# Substitutions in a nanobody designed against an anti-sigma factor antagonist

The target was an anti-sigma factor antagonist from Actinomycetes.

Target sequence: MHEASVDTNDDGALRVTLRGEIDFTNSTEIHKIITDAVSERRPAAVRVDLAGVTFMDSTGIGVLVDAMRVALAAQADFRVENPTRRMLDQLRTTGLLTAFGLE

Starting nanobody, numbered sequentially along the chain: QVQLQESGGGSVQPGGSLTLSCAASGYTGSITAIGWFRQAPGKENEGVAAIYTEDGRTTYADSVKGRFTISRDNAKDTVYLRMNSLKPEDTAIYYCASLGSGLEERFRFSYWGQGTQVTVSS

The predicted pose of the binder on its target:
Amino acid sequence: MHEASVDTNDDGALRVTLRGEIDFTNSTEIHKIITDAVSERRPAAVRVDLAGVTFMDSTGIGVLVDAMRVALAAQADFRVENPTRRMLDQLRTTGLLTAFGLE
Amino acid sequence: QVQLQESGGGSVQPGGSLTLSCAASGYTGSITAIGWFRQAPGKENEGVAAIYTEDGRTTYADSVKGRFTISRDNAKDTVYLRMNSLKPEDTAIYYCASLGSGLEERFRFSYWGQGTQVTVSS
């Protein structure tokens, strides 16, 4: 789907690239894409790139929480990368910045 | 407990209009969003539109943008989905659902109504 893609980089980390608006209309499908990729590739780390994300609702933030849970259950490191200032401010309200590797 | 009650479903010809209503009660102070979802025969449930209670922001699926409008009557705790230019592919059971503010409720729509049928056919 256009809003999400996955790659494995040279060090075995799974890179999840999110784009556009991540909300209730696509969050379930994005969660499945991430879960399937972790199950199939068994990466040592999962990194979610938010550089292209322009909006998240609470279910979009839920995609990040669920990705972290999936990664940790698979004994993979987890972090979120490249949020815009607006997204970072929004994520700050969750109390999860440290868990996401953003502070 | 949150209770959600849909109404306004029915049958209409292509190009027609319907307005769905969702009345929320029982837990309204904890609701952070109300959304509409639909399930067509043989398809998975899909999100259609949502309105966020704090700032009134609205979000729509691409398939309905420009045709559907979600709005909220703050005085009645009622959310409306005005559906214009209806197409046969809009035929589905439409569900109202709410997103809460609690730790287990804040990231997924957890409270659901029973659904109302919308049928678009000639």

All structures and outcomes were computed rather than measured, with each effect obtained by comparing how a structure prediction model scored the interfaces.

## 1. Design L99T/F107S

The paired CDR3 substitutions L99T/F107S were disfavored by the calculation relative to the starting design, the first incumbent. Two hydrophobic side chains became smaller and polar. Neither sequence gave a reliable binding pose, so the decline could not be traced to a contact or to either substitution.

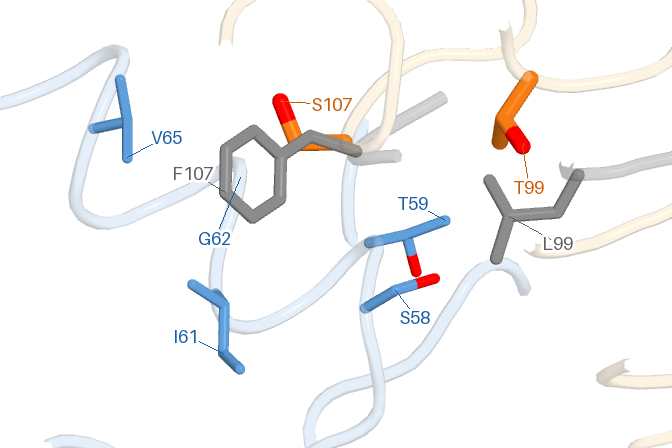
L99T/F107S near target Ser58, Thr59, Ile61, Gly62 and Val65, with old side chains in gray, new ones in orange and target residues in blue. Throughout, dashed lines are the polar contacts of just the one model drawn; the text counts only contacts that most of the models share.

## 2. Design T59H

T59H, in CDR2, was predicted to be tolerated, scoring about level with the incumbent. Binder His59 formed a hydrogen bond to target Asp23 and lay against target Phe24 and Phe55, as suits a ring that is both polar and aromatic. These contacts brought no clear gain, and the starting design was retained.

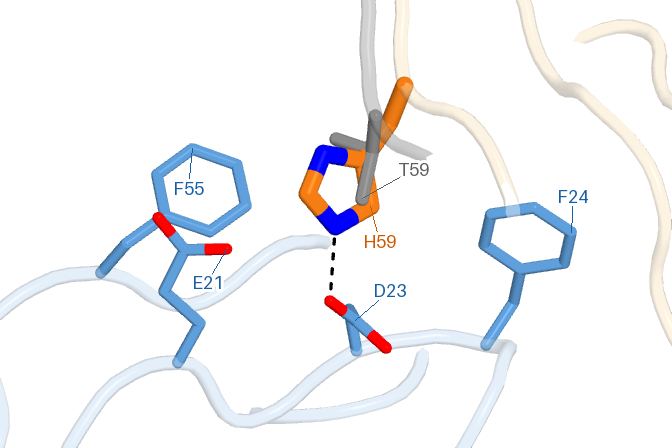
T59H with target Glu21, Asp23, Phe24 and Phe55.

## 3. Design Y52N/F107M

The predicted effect of Y52N/F107M was negative. The pair removed one aromatic ring from CDR2 and another from CDR3. The nanobody's placement remained uncertain, and the two effects could not be separated.

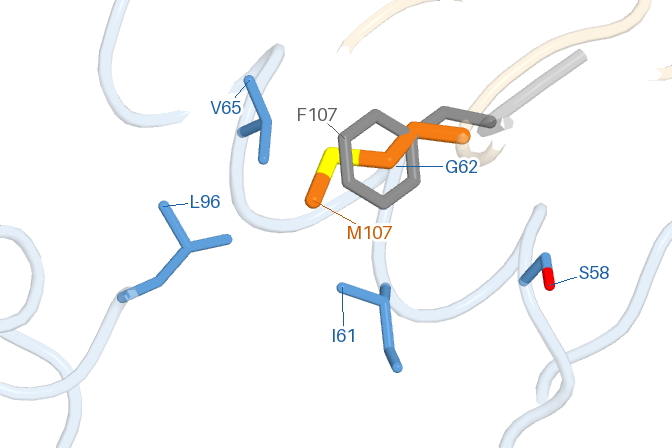
F107M with target Ser58, Ile61, Gly62, Val65 and Leu96.

## 4. Design F107N

With F107N alone, computed binding went down. No dependable contacts were available to explain this, but replacing a phenyl ring with a small polar amide may have removed useful hydrophobic surface from CDR3.

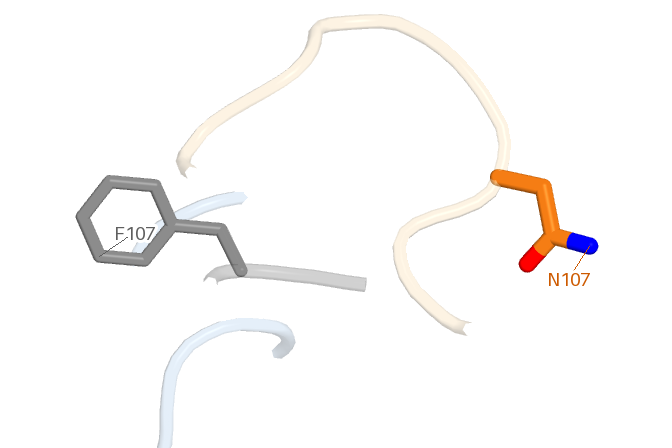
F107N, with the old binder laid onto the new pose and no target residue close enough to draw.

## 5. Design R108K

R108K, in CDR3, left computed binding essentially unchanged. Binder Lys108 made only marginal contact with target Thr59. Lysine preserved the positive charge and much of the reach of arginine, which may explain why it was tolerated. The substitution was not carried forward.

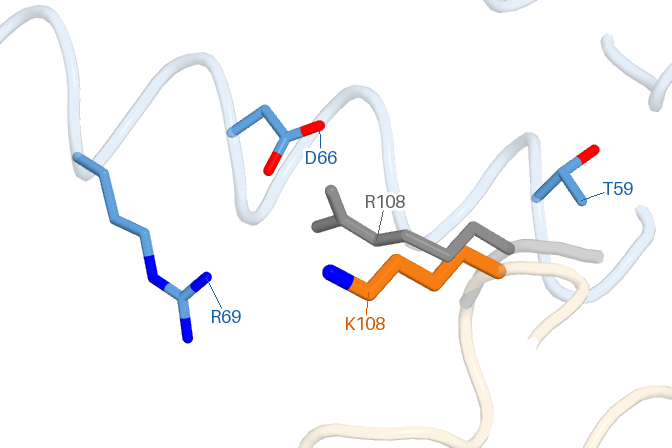
R108K with target Thr59, Asp66 and Arg69.

## 6. Design R108N

R108N was inferior to the incumbent by the score, and the pose was unresolved. Since lysine had been tolerated at this position and the short, neutral asparagine was not, positive charge, length or both appeared to matter.

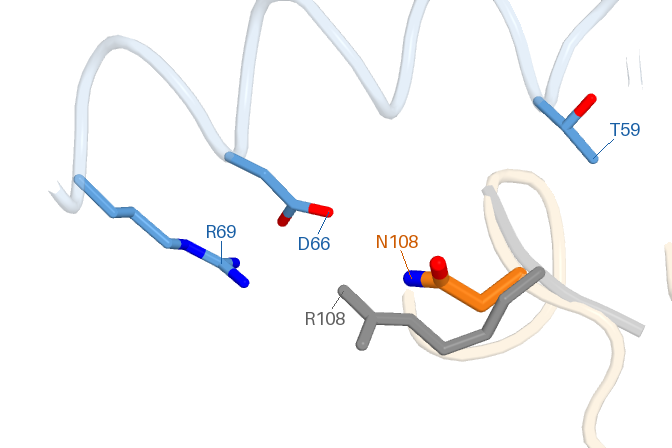
R108N with target Thr59, Asp66 and Arg69.

## 7. Design F107M/R108N

The calculation disfavored F107M/R108N, which altered adjacent CDR3 residues. No trustworthy pose emerged. R108N had already been unfavorable alone, so the result said little about methionine at binder position 107.

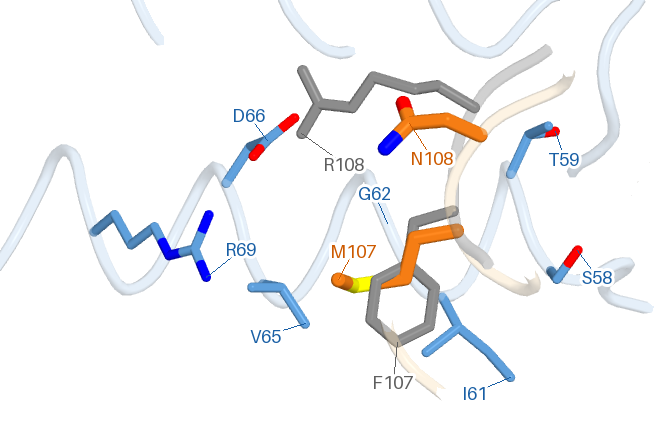
F107M/R108N with target Ser58, Thr59, Ile61, Gly62, Val65, Asp66 and Arg69.

## 8. Design Y52H/R106V

Y52H/R106V was predicted to be damaging. It placed a smaller ring in CDR2 and exchanged a long, charged CDR3 side chain for a short, branched hydrophobic one. Without a reliable pose, this comparison could not assign the loss to either change.

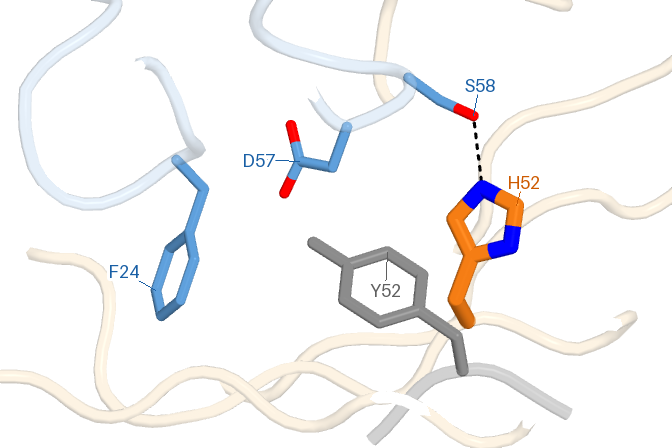
Y52H with target Phe24, Asp57 and Ser58.

## 9. Design F107A

Computed binding fell with F107A, which cut the CDR3 side chain back to a methyl group. The binding mode was again undefined. Both alanine and asparagine had now fared worse than phenylalanine, suggesting that binder position 107 needed nonpolar bulk.

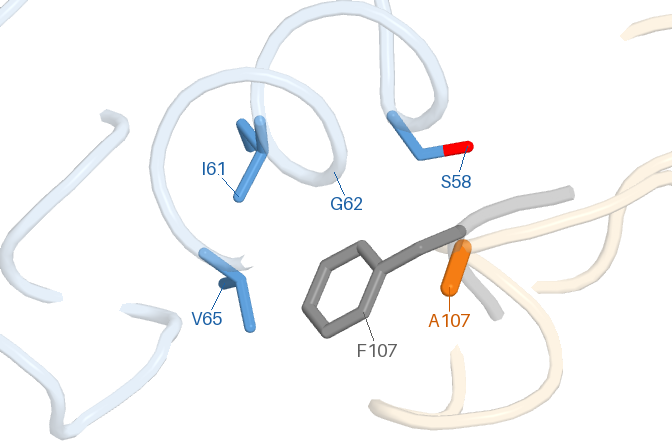
F107A with target Ser58, Ile61, Gly62 and Val65.

## 10. Design R106F

R106F had a negative predicted effect. Phenylalanine kept a large side chain in CDR3 but lacked the charge, flexibility and hydrogen-bond donors of arginine. Bulk alone thus seemed insufficient, although the pose was too uncertain to show why.

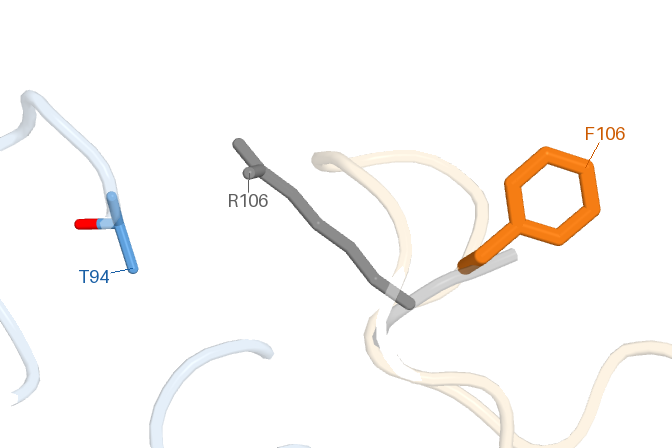
R106F with target Thr94.

## 11. Design L99E/R106A

By the score, L99E/R106A was inferior to the incumbent. It made CDR3 more negative by adding an acid and removing a base. The model could not place the nanobody with confidence, leaving the cause open, and the starting design remained the incumbent.

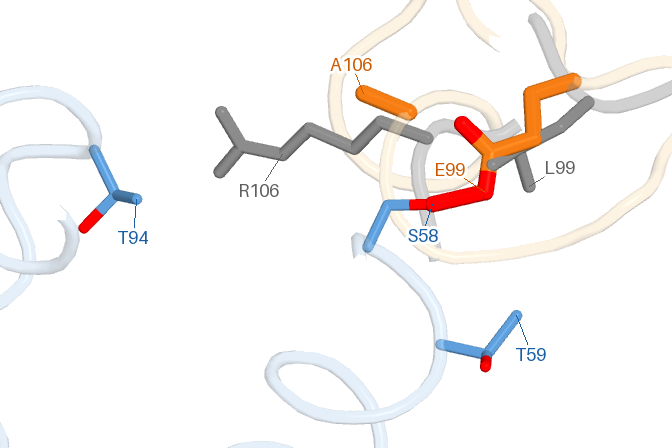
L99E/R106A with target Ser58, Thr59 and Thr94.

## 12. Design Y52H

Y52H on its own was favored by the calculation and became the incumbent. Where the starting design had lacked a credible pose, binder His52 now lay at the edge of contact with target Asp57 and Ser58. The smaller ring may have fitted better beside these polar residues, but such light contacts did not fully explain the gain. The result also implicated R106V in the decline of design 8, which had carried the same histidine.

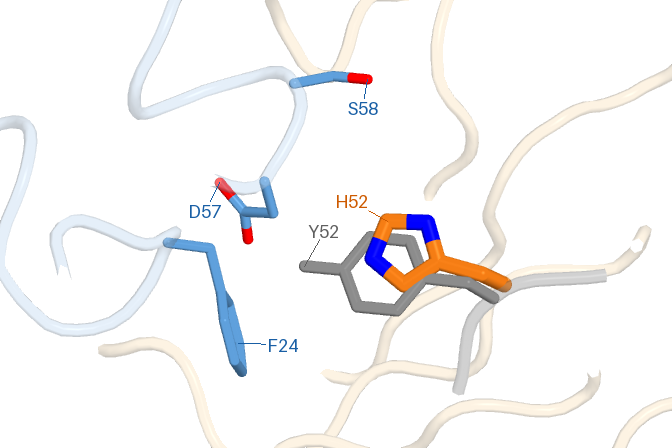
Y52H with target Phe24, Asp57 and Ser58.

## 13. Design G100H

Added to Y52H, the CDR3 substitution G100H was predicted to be advantageous and was carried forward. Neither the glycine nor the histidine contacted the target consistently, and the changes appeared elsewhere. Binder Glu44 came to rest against target Lys32, binder Ala61 met target Thr25, and the backbone of binder Arg106 gained a hydrogen bond to target Ser58.

At the same time, binder Glu104 lost a salt bridge with target Arg69, and binder Phe107 no longer packed against target Ser58. The benefit was probably indirect, with the replacement of a flexible glycine perhaps altering the shape of CDR3 and the seating of the nanobody.

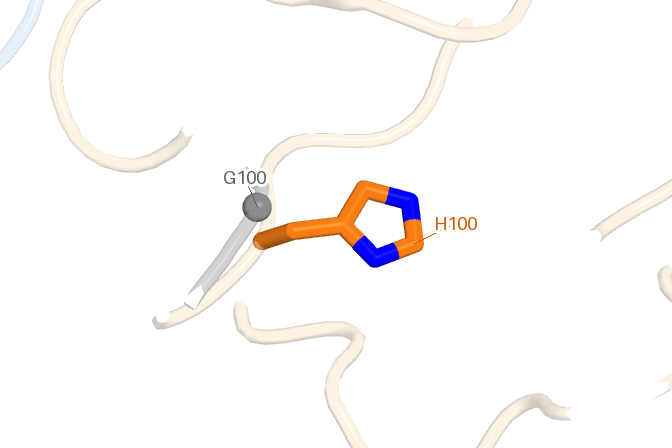
G100H, with no target residue close enough to draw.

## 14. Design T59H/L99Q

With T59H/L99Q, computed binding went up sharply, and this design became the incumbent. In CDR2, binder Thr59 had only grazed target Phe24, whereas His59 packed against its ring. In CDR3, binder Leu99 had scarcely reached target Ser58, whereas Gln99 formed a hydrogen bond to it. The salt bridge between binder Glu104 and target Arg69 also returned.

Both changes made chemical sense, pairing a ring with a ring and an amide with a hydroxyl. Their shares of the gain could not be separated, because T59H had been tested alone only in the starting design, where it was neutral.

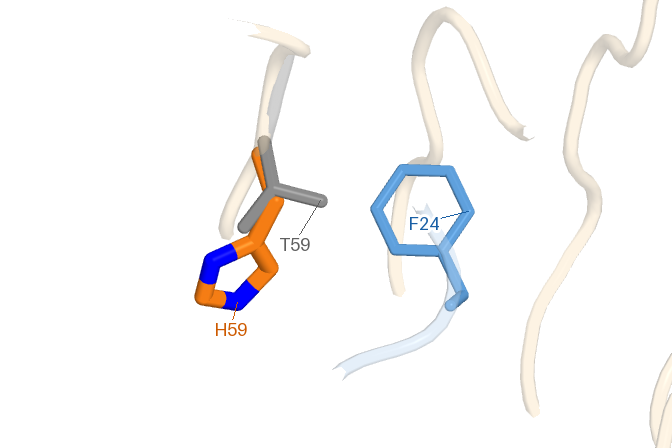
T59H with target Phe24.

## 15. Design A50G

A50G, in CDR2, was strongly disfavored by the calculation. The methyl group of binder Ala50 had packed against target Phe24, which glycine hardly reached. New contacts appeared between binder His59 and target Phe55 and between binder Phe109 and target Phe24, and binder Gln99 gained a hydrogen bond to target Thr59, but these did not compensate. Removing the methyl probably left a gap beside the target ring or loosened the nanobody's backbone.

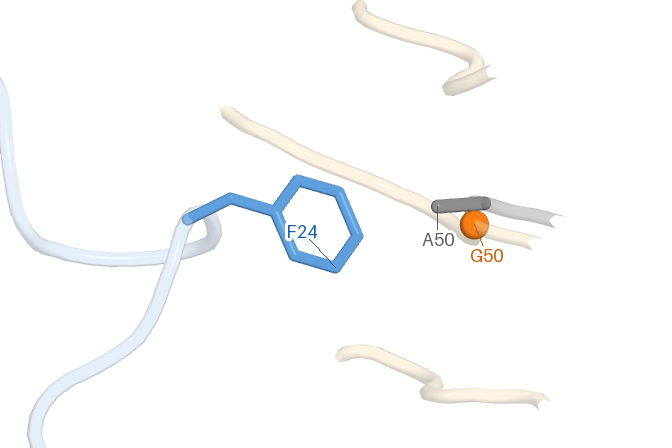
A50G with target Phe24.

## 16. Design H59L

The predicted effect of H59L was negative, and the incumbent was kept. Binder Leu59 still packed against target Phe24 and also reached target Asp23. A purely nonpolar side chain is a poor neighbor for a carboxylate, and the flat histidine ring may have better suited this mixed aromatic and acidic patch.

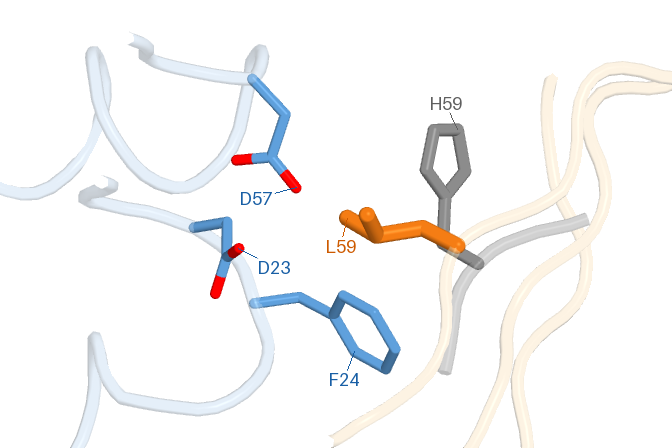
H59L with target Asp23, Phe24 and Asp57.

## 17. Design Q99N

Q99N was markedly inferior by the score. The hydrogen bond from binder Gln99 to target Ser58 gave way to a glancing contact. Asparagine retained the amide but was one methylene shorter, so the loss was most simply explained by insufficient reach.

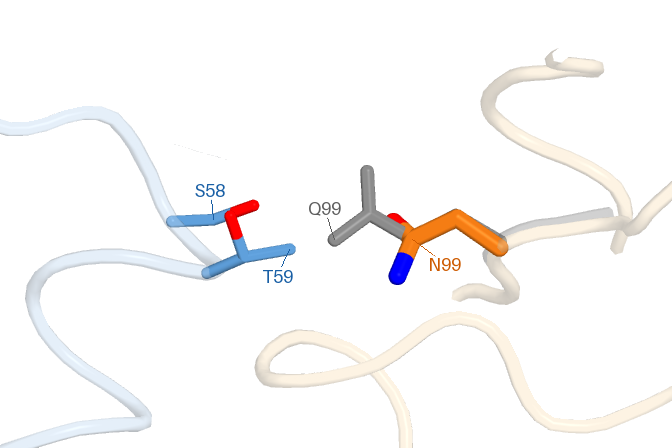
Q99N with target Ser58 and Thr59.

## 18. Design A50F

Computed binding dropped steeply with A50F. Like alanine, binder Phe50 packed against target Phe24, and binder Phe107 regained its contact with target Ser58. The contacts alone did not account for the loss, but the large ring may have crowded the site and shifted the pose. Together with A50G, this suggested a space suited to about one methyl group.

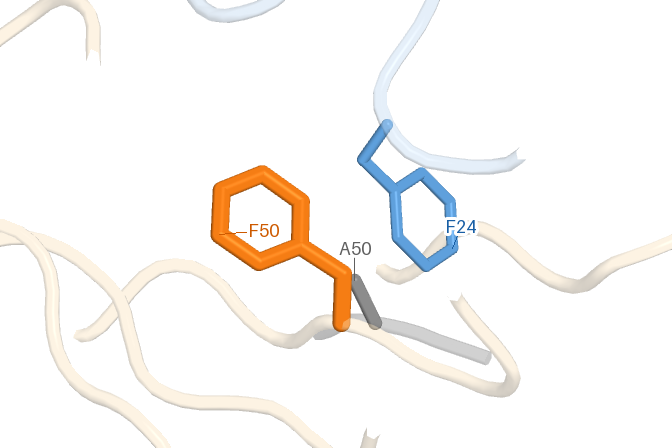
A50F with target Phe24.

## 19. Design Q99E

Q99E was predicted to be severely damaging and was not retained. Binder Glu99 kept a hydrogen bond to target Ser58, but the backbone of binder Arg106 lost its bond to that serine, and binder Glu44 parted from target Lys32. Packing was gained between binder His59 and target Phe55, and between binder Phe107 and target Ser58 and Thr94.

Glutamate matches glutamine closely in size, so its charge was the likely cause. A carboxylate is costly to shield from water, and target Asp57 adjoins the serine. Keeping the hydrogen bond was evidently not enough.

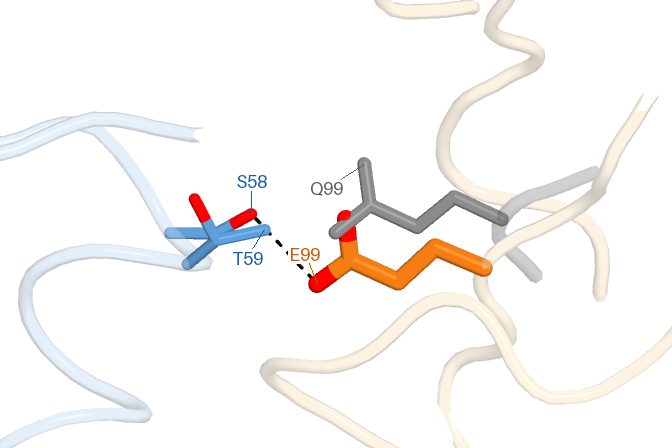
Q99E with target Ser58 and Thr59.

## Final design and the target's preferences

The best design was design 14, which carried Y52H/T59H/L99Q/G100H. It was far superior to the start by the score, and its interface was predicted with confidence.

Final sequence: QVQLQESGGGSVQPGGSLTLSCAASGYTGSITAIGWFRQAPGKENEGVAAIHTEDGRTHYADSVKGRFTISRDNAKDTVYLRMNSLKPEDTAIYYCASQHSGLEERFRFSYWGQGTQVTVSS

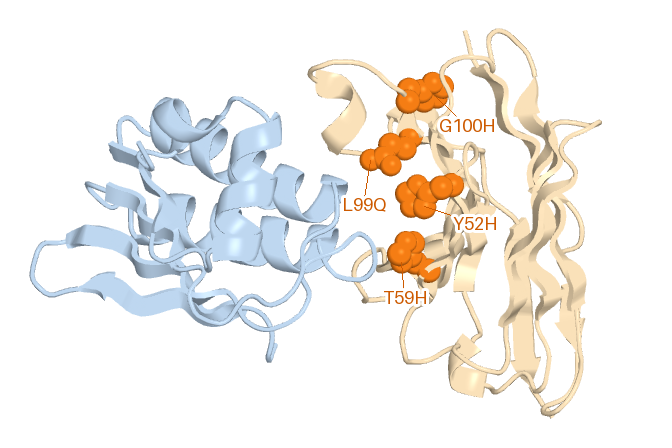
The final complex, with the target in pale blue, the binder in pale orange and side chains that differ from the start as orange spheres.

The predictions favored close packing around target Phe24, a loop residue contacted by binder framework Phe37 and by Ala50 and His59. Position 50 called for a small side chain, with alanine far ahead of both glycine and phenylalanine, and position 59 preferred histidine to leucine. Binder Ala61 and Glu44 extended the interface to target Thr25 and Lys32, although neither was varied.

Helical target Ser58 took hydrogen bonds from binder Gln99 and the backbone of binder Arg106. The calculation favored a neutral amide of glutamine's length at position 99. It also preferred arginine to phenylalanine or valine at position 106, where the final side chain bonded to the backbone of target Thr94.

The helical surface formed by target Ile61, Gly62, Val65 and Leu96 was covered by binder Phe107, consistent with the earlier preference for a large hydrophobic residue there. Salt bridges joined binder Glu104 to target Arg69 and binder Arg108 to target Asp66. Arg108 also lay close to the like charge of target Arg69, but the early comparisons still favored a long, basic side chain at this position. Histidines at binder positions 52 and 100 improved predicted binding with little or no direct contact.

The changes to avoid, according to the predictions, were shrinking or enlarging binder Ala50, shortening Gln99 or making it acidic, placing a small residue at 107, and removing the positive side chains at 106 or 108. Added contacts were not a sufficient guide, since several strongly disfavored designs also made new ones.